Designing a minibinder against a DUF4265 domain

A tryptophan on one of the target's strands is the landmark of this site, with small hydrophobic side chains nearby and polar loops on either side. The target is a DUF4265 domain-containing protein from Niveispirillum sp. SYP-B3756, and the binder has 75 residues.

Target: MKLMIVELAEGAPQLGREGLWVRHLVDNVYVLDNIPFYAYGIACNDEVYAEPVGSDLVFKGIRGRKGHSVYRVAFDMENLDSPNDINEFLENIKNFGCSFEGCDGRLFAIDVPLGVDVHSLYKYFQNGEDKGLWEFEEGHYGTRS

Starting binder: RIPDEEVRLSDDAVLYIYLDEERGVISLEVETSDGSVRYVYTPDSGIVIVAPGVTLPEELLQKVLEAAEAFAARQ

The predicted pose of the binder on its target:
Amino acid sequence: MKLMIVELAEGAPQLGREGLWVRHLVDNVYVLDNIPFYAYGIACNDEVYAEPVGSDLVFKGIRGRKGHSVYRVAFDMENLDSPNDINEFLENIKNFGCSFEGCDGRLFAIDVPLGVDVHSLYKYFQNGEDKGLWEFEEGHYGTRS
Amino acid sequence: RIPDEEVRLSDDAVLYIYLDEERGVISLEVETSDGSVRYVYTPDSGIVIVAPGVTLPEELLQKVLEAAEAFAARQ
């Protein structure tokens, strides 16, 4: 497992770079093993090009896709009815067949494997946003190949 | 998990430094009263976010960078 550095777009949060965990596949090709919180256009299980720059391994482009999508959800803590709203969200994410990562209980990155009903999942995200429970964004919409 | 070094950054913020030999990185975890955040330190990039959470003010972020640099120099 190696850390790959991804340069973020203008306006990105602190430091302008995100570190993502990858495993080496062959030559300069790696497989993403981490759900991106900030980077756009990269999803779990993507095969990526990366090259050394100094002591760092730096993302250089997409080699191949495995059909995963990525979403991020940021809860509006002032609008939650109870702490159970977050637990219910996480149970629903798992029931859709997705996985997630989060550090502080407010911001979650969601991995959507190929085969998940992404249209129903999107409606679920939109409904929570309409109710003021969270804001969400699509980091990447995945299709086969 | 036992940190290799613990650094108090302020009254309500503590930095834990780990030499992660399995991954070959220096891992950083900051805990505050408002939440936590995780970084990795590299000599060329400095600190790089790997698990977002709380946003540190610049003054704390600078202390994290200085502590990570000092730790790395002793390795």

The structures are computed, and each effect comes from comparing predicted interfaces, so nothing here is measured. At the outset, binder strand 5 pairs with the target backbone at G19, close to that tryptophan, W21. Every change is in the binder, and each mutant is compared with the incumbent, the best design so far.

1. R23V and T42K alter a loop arginine resting on target W21 and a strand 4 threonine hydrogen-bonded to target D56. Probably, the pair leaves the binder holding less tightly, so both are dropped. The mutant has no reliable pose. Lysine might seem suited to an aspartate, but its length could spoil a close polar contact. Either change may be responsible.

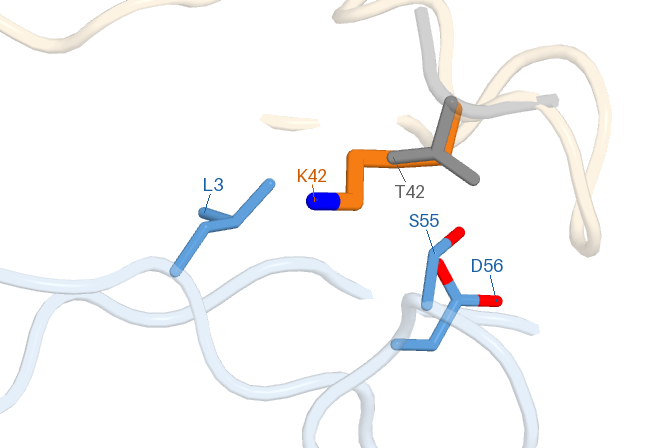
T42K beside target L3, S55 and D56, with the old side chain gray, the new one orange and target residues blue. Only one of the repeated predictions is pictured each time, with dashes for its possible hydrogen bonds; only those that persist from model to model count as bonds in the text.

2. R23A, I47V and G53D affect the contact with target W21, a strand 5 contact with target L15, and a loop glycine grazing target D104. With these changes, the complex is predicted to form less readily, and the incumbent stays. A23 and V47 keep their partners, but binder V25 and V40 leave W21. The new aspartate lies against target C103 and D104 and bonds to the latter's backbone, bringing two negative charges together, which may be one cost.

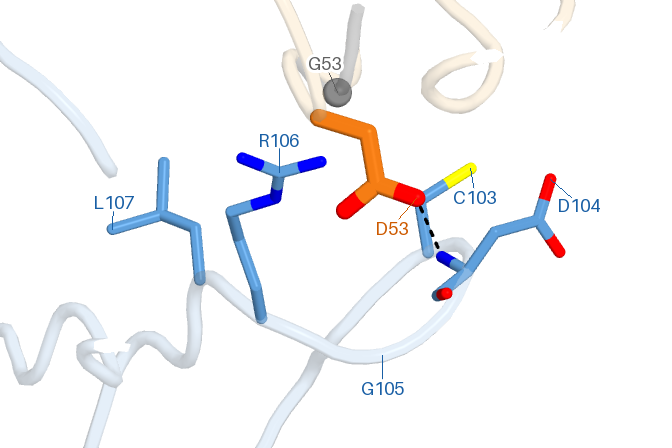
G53D with target C103, D104, G105, R106 and L107.

3. D44L replaces a loop aspartate that hydrogen-bonds to the side chain and backbone of target S55, close to the like charge of target D56. The model says this weakens the interface, so the aspartate stays. Leucine lies against target G54 and D56 but forms neither bond. Those bonds appear to be worth more than relief from the repulsion.

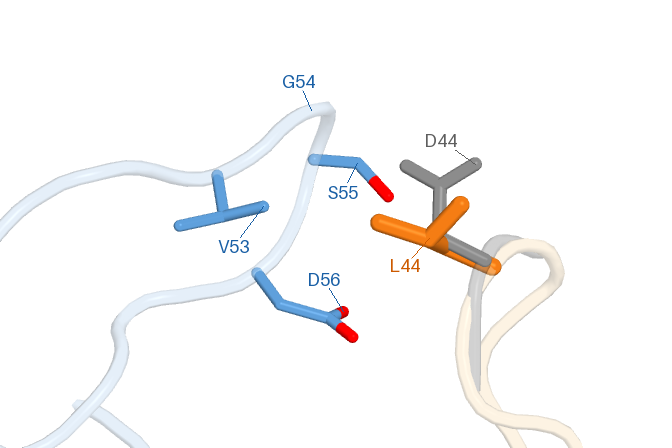
D44L with target V53, G54, S55 and D56.

4. S36Y, P43F and S45Y introduce aromatics. Binder S36 grazes target C103 and D104, P43 grazes target S55, and S45 hydrogen-bonds to target R17 and D56. Predicted binding is about the same, and none is kept. Y36 and F43 hardly engage, while Y45 spreads over target I5, R17, V53, D56 and V58. Binder positions 42 and 45 lose their hydrogen bonds to D56, perhaps offsetting the extra packing.

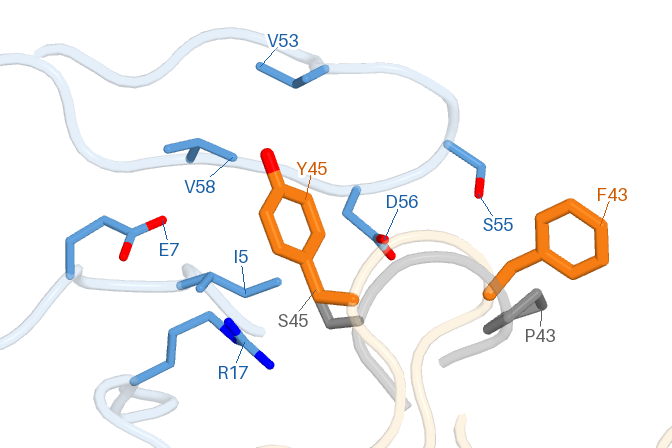
S45Y and P43F with target I5, E7, R17, V53, S55, D56 and V58.

5. V48W enlarges a strand 5 valine seated against target I5 and E18. The mutant probably binds far less tightly and is discarded. No dependable pose emerges. The likely explanation is that an indole cannot fit where the two strands meet without pushing them apart.

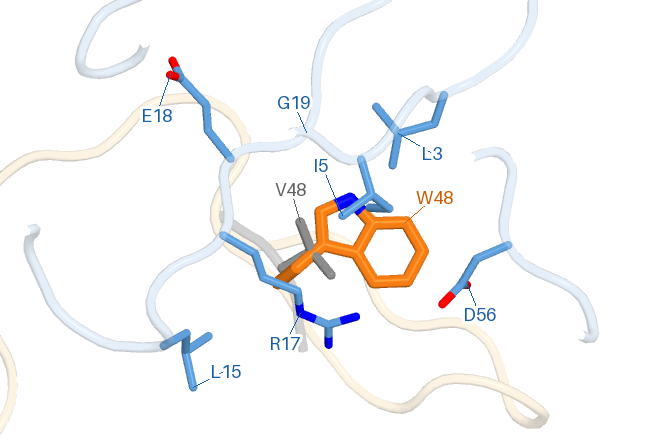
V48W with target L3, I5, L15, R17, E18, G19 and D56.

6. S45E and V50I alter the serine bonded to target R17 and D56 and a strand 5 valine lying over target G19. With both in place, the complex is expected to form much less readily, so neither is kept. The model cannot settle on a pose. Glutamate would put a negative charge beside D56, though this mutant alone cannot separate the changes.

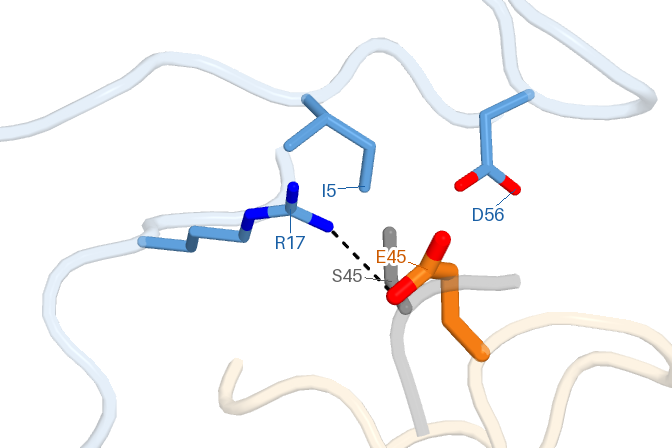
S45E with target I5, R17 and D56.

7. Y39E, V48E and A51Y replace binder residues touching target L15, target I5 and E18, and target C103, respectively. The model has the interface weakening sharply, and the incumbent stands. The placement is uncertain. Burying a glutamate near target E18 looks costly, but the other changes could contribute too.

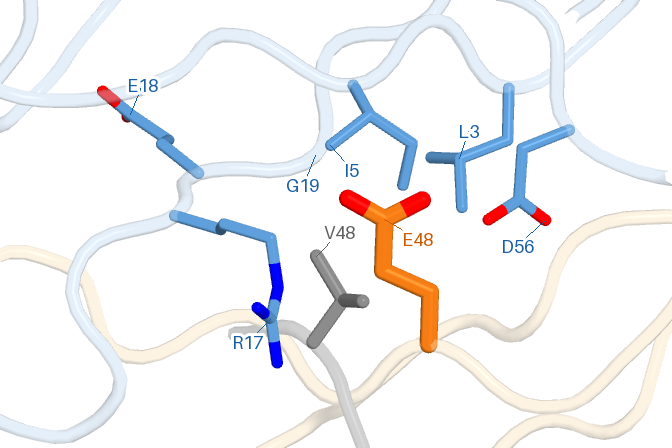
V48E, with the mutant laid onto the earlier pose, beside target L3, I5, R17, E18, G19 and D56.

8. V50I, now alone, adds a carbon to the valine over target G19. The binder plausibly binds about as well in the prediction, and valine is retained. Isoleucine makes the same contact, so there seems to be a little spare room. This points to S45E as the main problem in mutant 6.

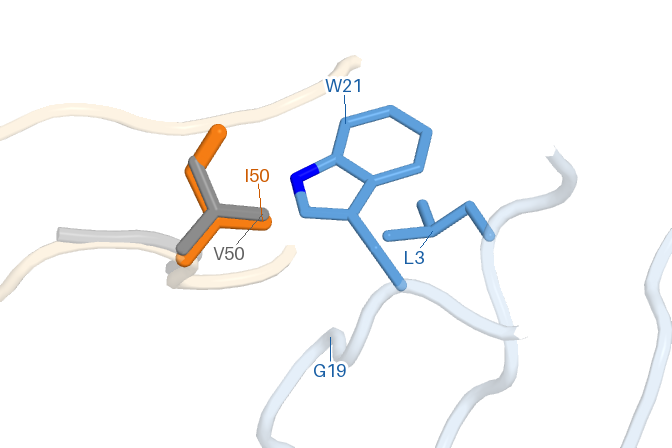
V50I with target L3, G19 and W21.

9. D44R, V48N and A51P alter the aspartate bonded to target S55, the valine on target I5 and E18, and the alanine on target C103. Predicted binding is far weaker, and all are dropped. There is no trustworthy pose. Asparagine makes a hydrophobic contact polar, proline may distort the strand, and arginine may forfeit the S55 bonds, so blame cannot be assigned.

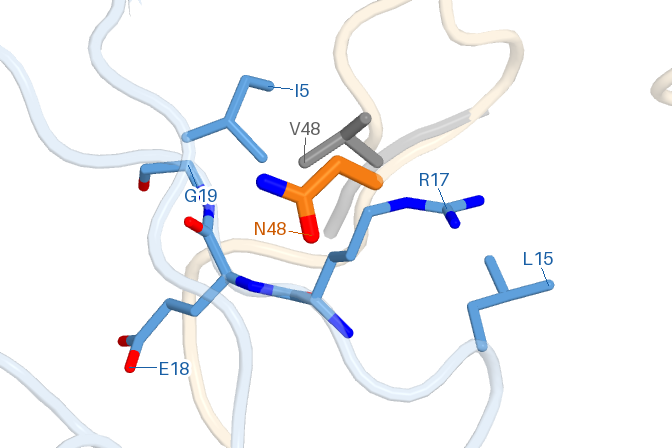
V48N, with the mutant laid onto the earlier pose, beside target I5, L15, R17, E18 and G19.

10. L56A trims a loop leucine whose backbone hydrogen-bonds to target Q14. The complex should form about as readily, by this prediction, so leucine stays. Alanine keeps the bond, which needs no particular side chain. Binder V40 loses touch with target W21 here, as in mutants 3 and 4, so that contact seems dispensable.

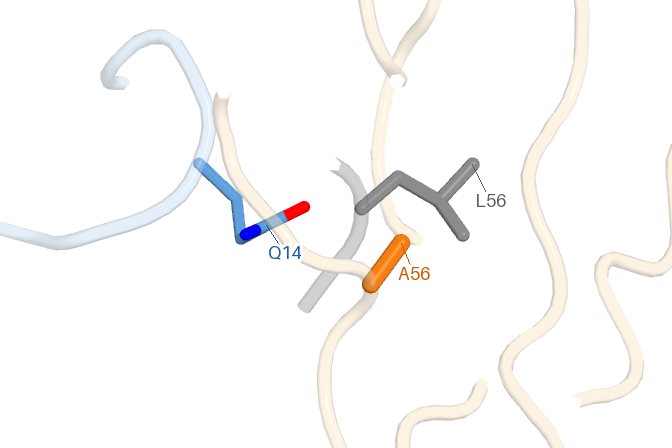
L56A with target Q14.

11. P43E, I47L and A51K change the proline grazing target S55, the isoleucine on target L15 and the alanine on target C103. The model says they strengthen the interface, and this mutant becomes the incumbent. E43 has no lasting contact and L47 only brushes target L15 and R17, but K51 lies along target F37, G102 and C103. Lysine's long hydrocarbon stem is a plausible source of the gain, although it is not tested alone.

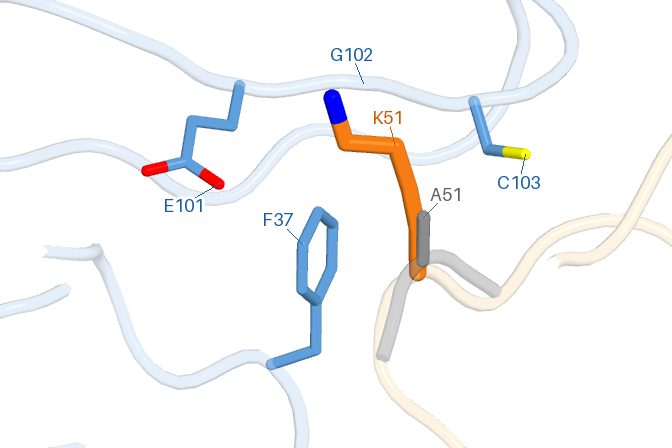
A51K with target F37, E101, G102 and C103.

12. Y39I replaces a strand 4 tyrosine that, in the new incumbent, hydrogen-bonds to target Q14 and rests on target L15. The binder is predicted to bind worse, so tyrosine stays. Isoleucine hardly reaches L15 and loses the Q14 bond, while binder V50 comes off target G19. Tyrosine's shape and hydroxyl may both help at this edge.

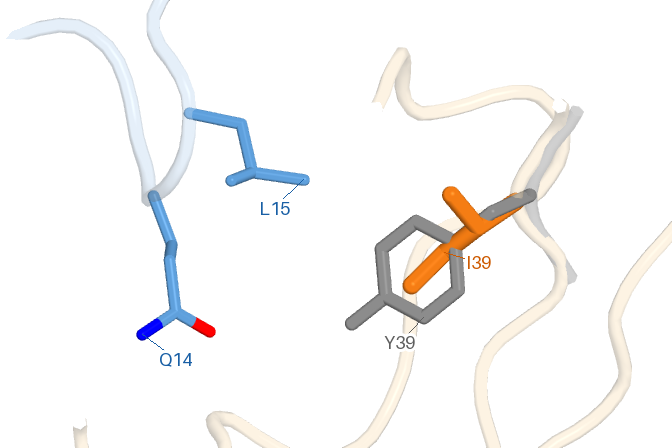
Y39I with target Q14 and L15.

13. R23K, Y39N and K51Q alter the contacts with target W21, with target Q14 and L15, and with target F37, G102 and C103. Probably, they leave the binder holding far less tightly, and none is carried forward. The binder adopts a different pose, with K23 and Q51 disengaged and N39 hydrogen-bonded along the target backbone from G102 to G105. Those new bonds apparently cannot replace the earlier arrangement.

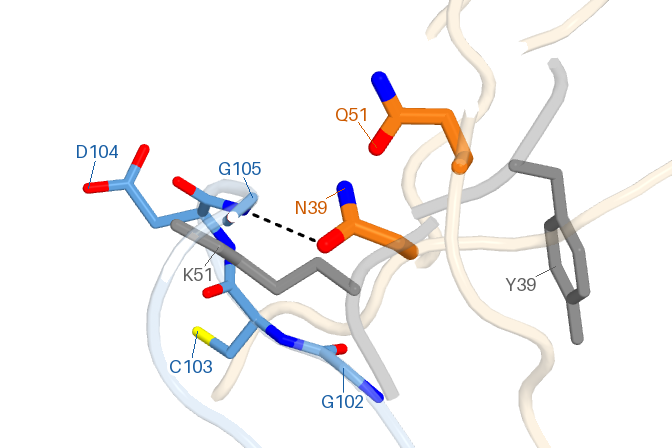
Y39N and K51Q, with the old binder laid onto the new pose, beside target G102, C103, D104 and G105.

14. P52S replaces a strand 5 proline nestled against target F37, Y38 and L107. With serine there, the complex is predicted to form more readily, making this the incumbent. S52 gives up L107 but keeps both aromatics and hydrogen-bonds to target Y38. Binder S36 and R38 also settle onto target C103, with S36 pairing to its backbone. A small polar side chain may let this end of the binder sit closer.

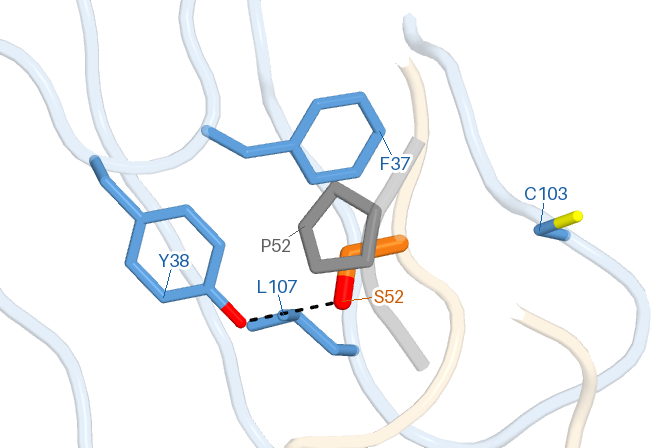
P52S with target F37, Y38, C103 and L107.

15. D44G, K51A and L65E change the aspartate bonded to target S55, the lysine on target F37 and C103, and a helix leucine with no steady target contact. The modelled interface is much weaker, so the incumbent stays. G44 keeps only a backbone bond to S55, A51 still touches both partners, and binder S36 and R38 lose their new contacts with C103. E65 remains off the target but could disturb the binder's own packing. No single cause is isolated.

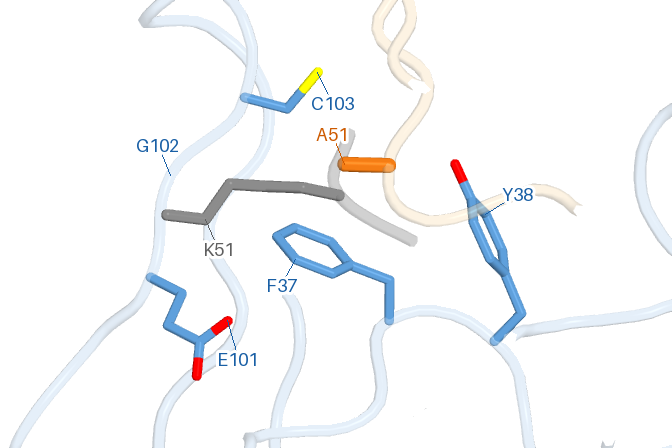
K51A with target F37, Y38, E101, G102 and C103.

16. I49V shortens a strand 5 residue that touches target Q14, E18 and Y38 and pairs with the backbone of target R17 and G19. It comes with L61I, in the helix against target Q14 and L15. The binder plausibly binds better, according to the model, and both are kept. V49 retains everything except Q14, and I61 keeps both partners. The contacts do not explain the gain.

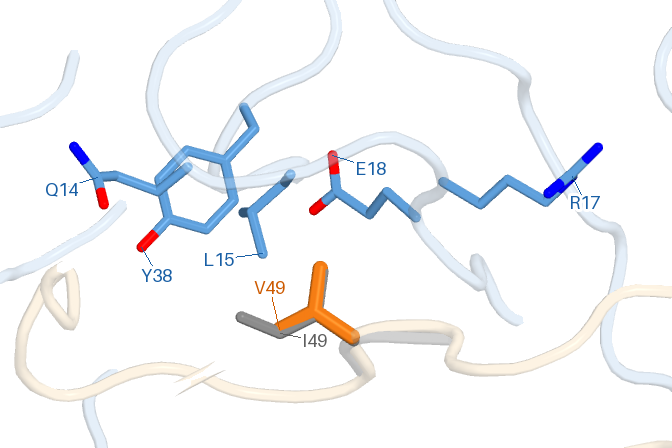
I49V with target Q14, L15, R17, E18 and Y38.

17. Y39W and L56I alter a tyrosine that by now has no steady target contact and a leucine that only grazes target Q14. Predicted binding is much less tight, so both are dropped. W39 brushes target L15, I56 makes no lasting contact, and binder T55 loses its hydrogen bond to target Y38. Such small shifts hardly account for the loss, and strain within the binder is one possibility.

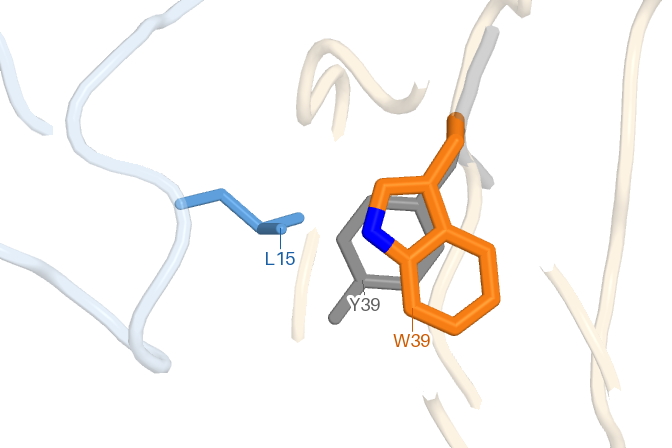
Y39W with target L15.

18. S52N enlarges the serine that lies against target F37 and Y38 and hydrogen-bonds to the latter. The complex is expected to form far less readily, and serine stays. N52 keeps those contacts and adds target L107 and a bond to target Q14, while binder K51 comes off F37. Despite the extra contacts, the larger amide may crowd this corner.

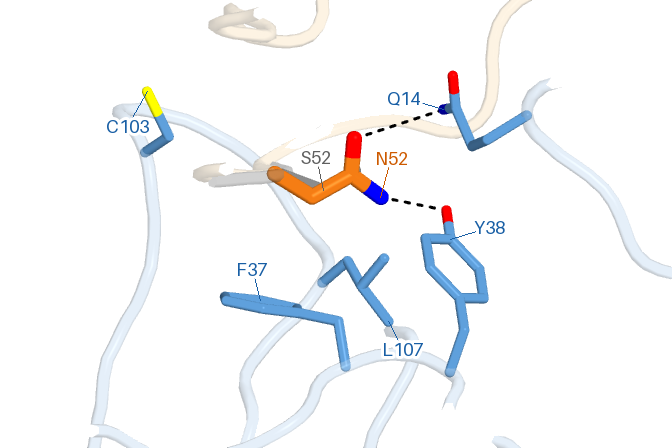
S52N with target Q14, F37, Y38, C103 and L107.

The best design is mutant 16, carrying P43E, I47L, I49V, A51K, P52S and L61I. It has a confidently modelled interface and is predicted to bind far better than the starting binder.

Final binder: RIPDEEVRLSDDAVLYIYLDEERGVISLEVETSDGSVRYVYTEDSGLVVVKSGVTLPEELIQKVLEAAEAFAARQ

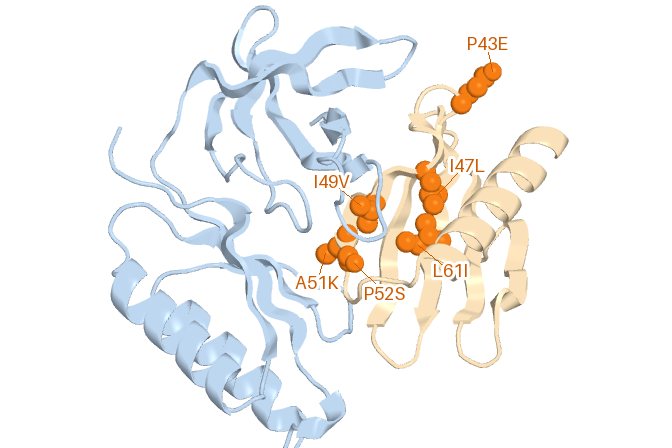
The final complex, with the target pale blue, the binder pale orange and side chains that differ from the start as orange spheres.

The predictions favor a binder strand paired with target R17 and G19 through the backbone of position 49 and lined with compact hydrophobic side chains. Position 48 suits valine against target I5, and every bulky, charged or polar replacement tried there comes with a large predicted loss. Position 50, against target L3 and W21 in the final design, tolerates valine or isoleucine, and binder R23 also covers W21.

At one end, the predictions favor the hydrogen bonds from binder T42, D44 and S45 to target S55 and D56. At the other, they favor serine at 52 against target F37 and Y38, with binder S36, R38 and K51 gathered around target C103. They argue against leucine at 44, asparagine at 52 and replacing tyrosine at 39, and less directly against new acids at 45 or 53, beside the target's aspartates.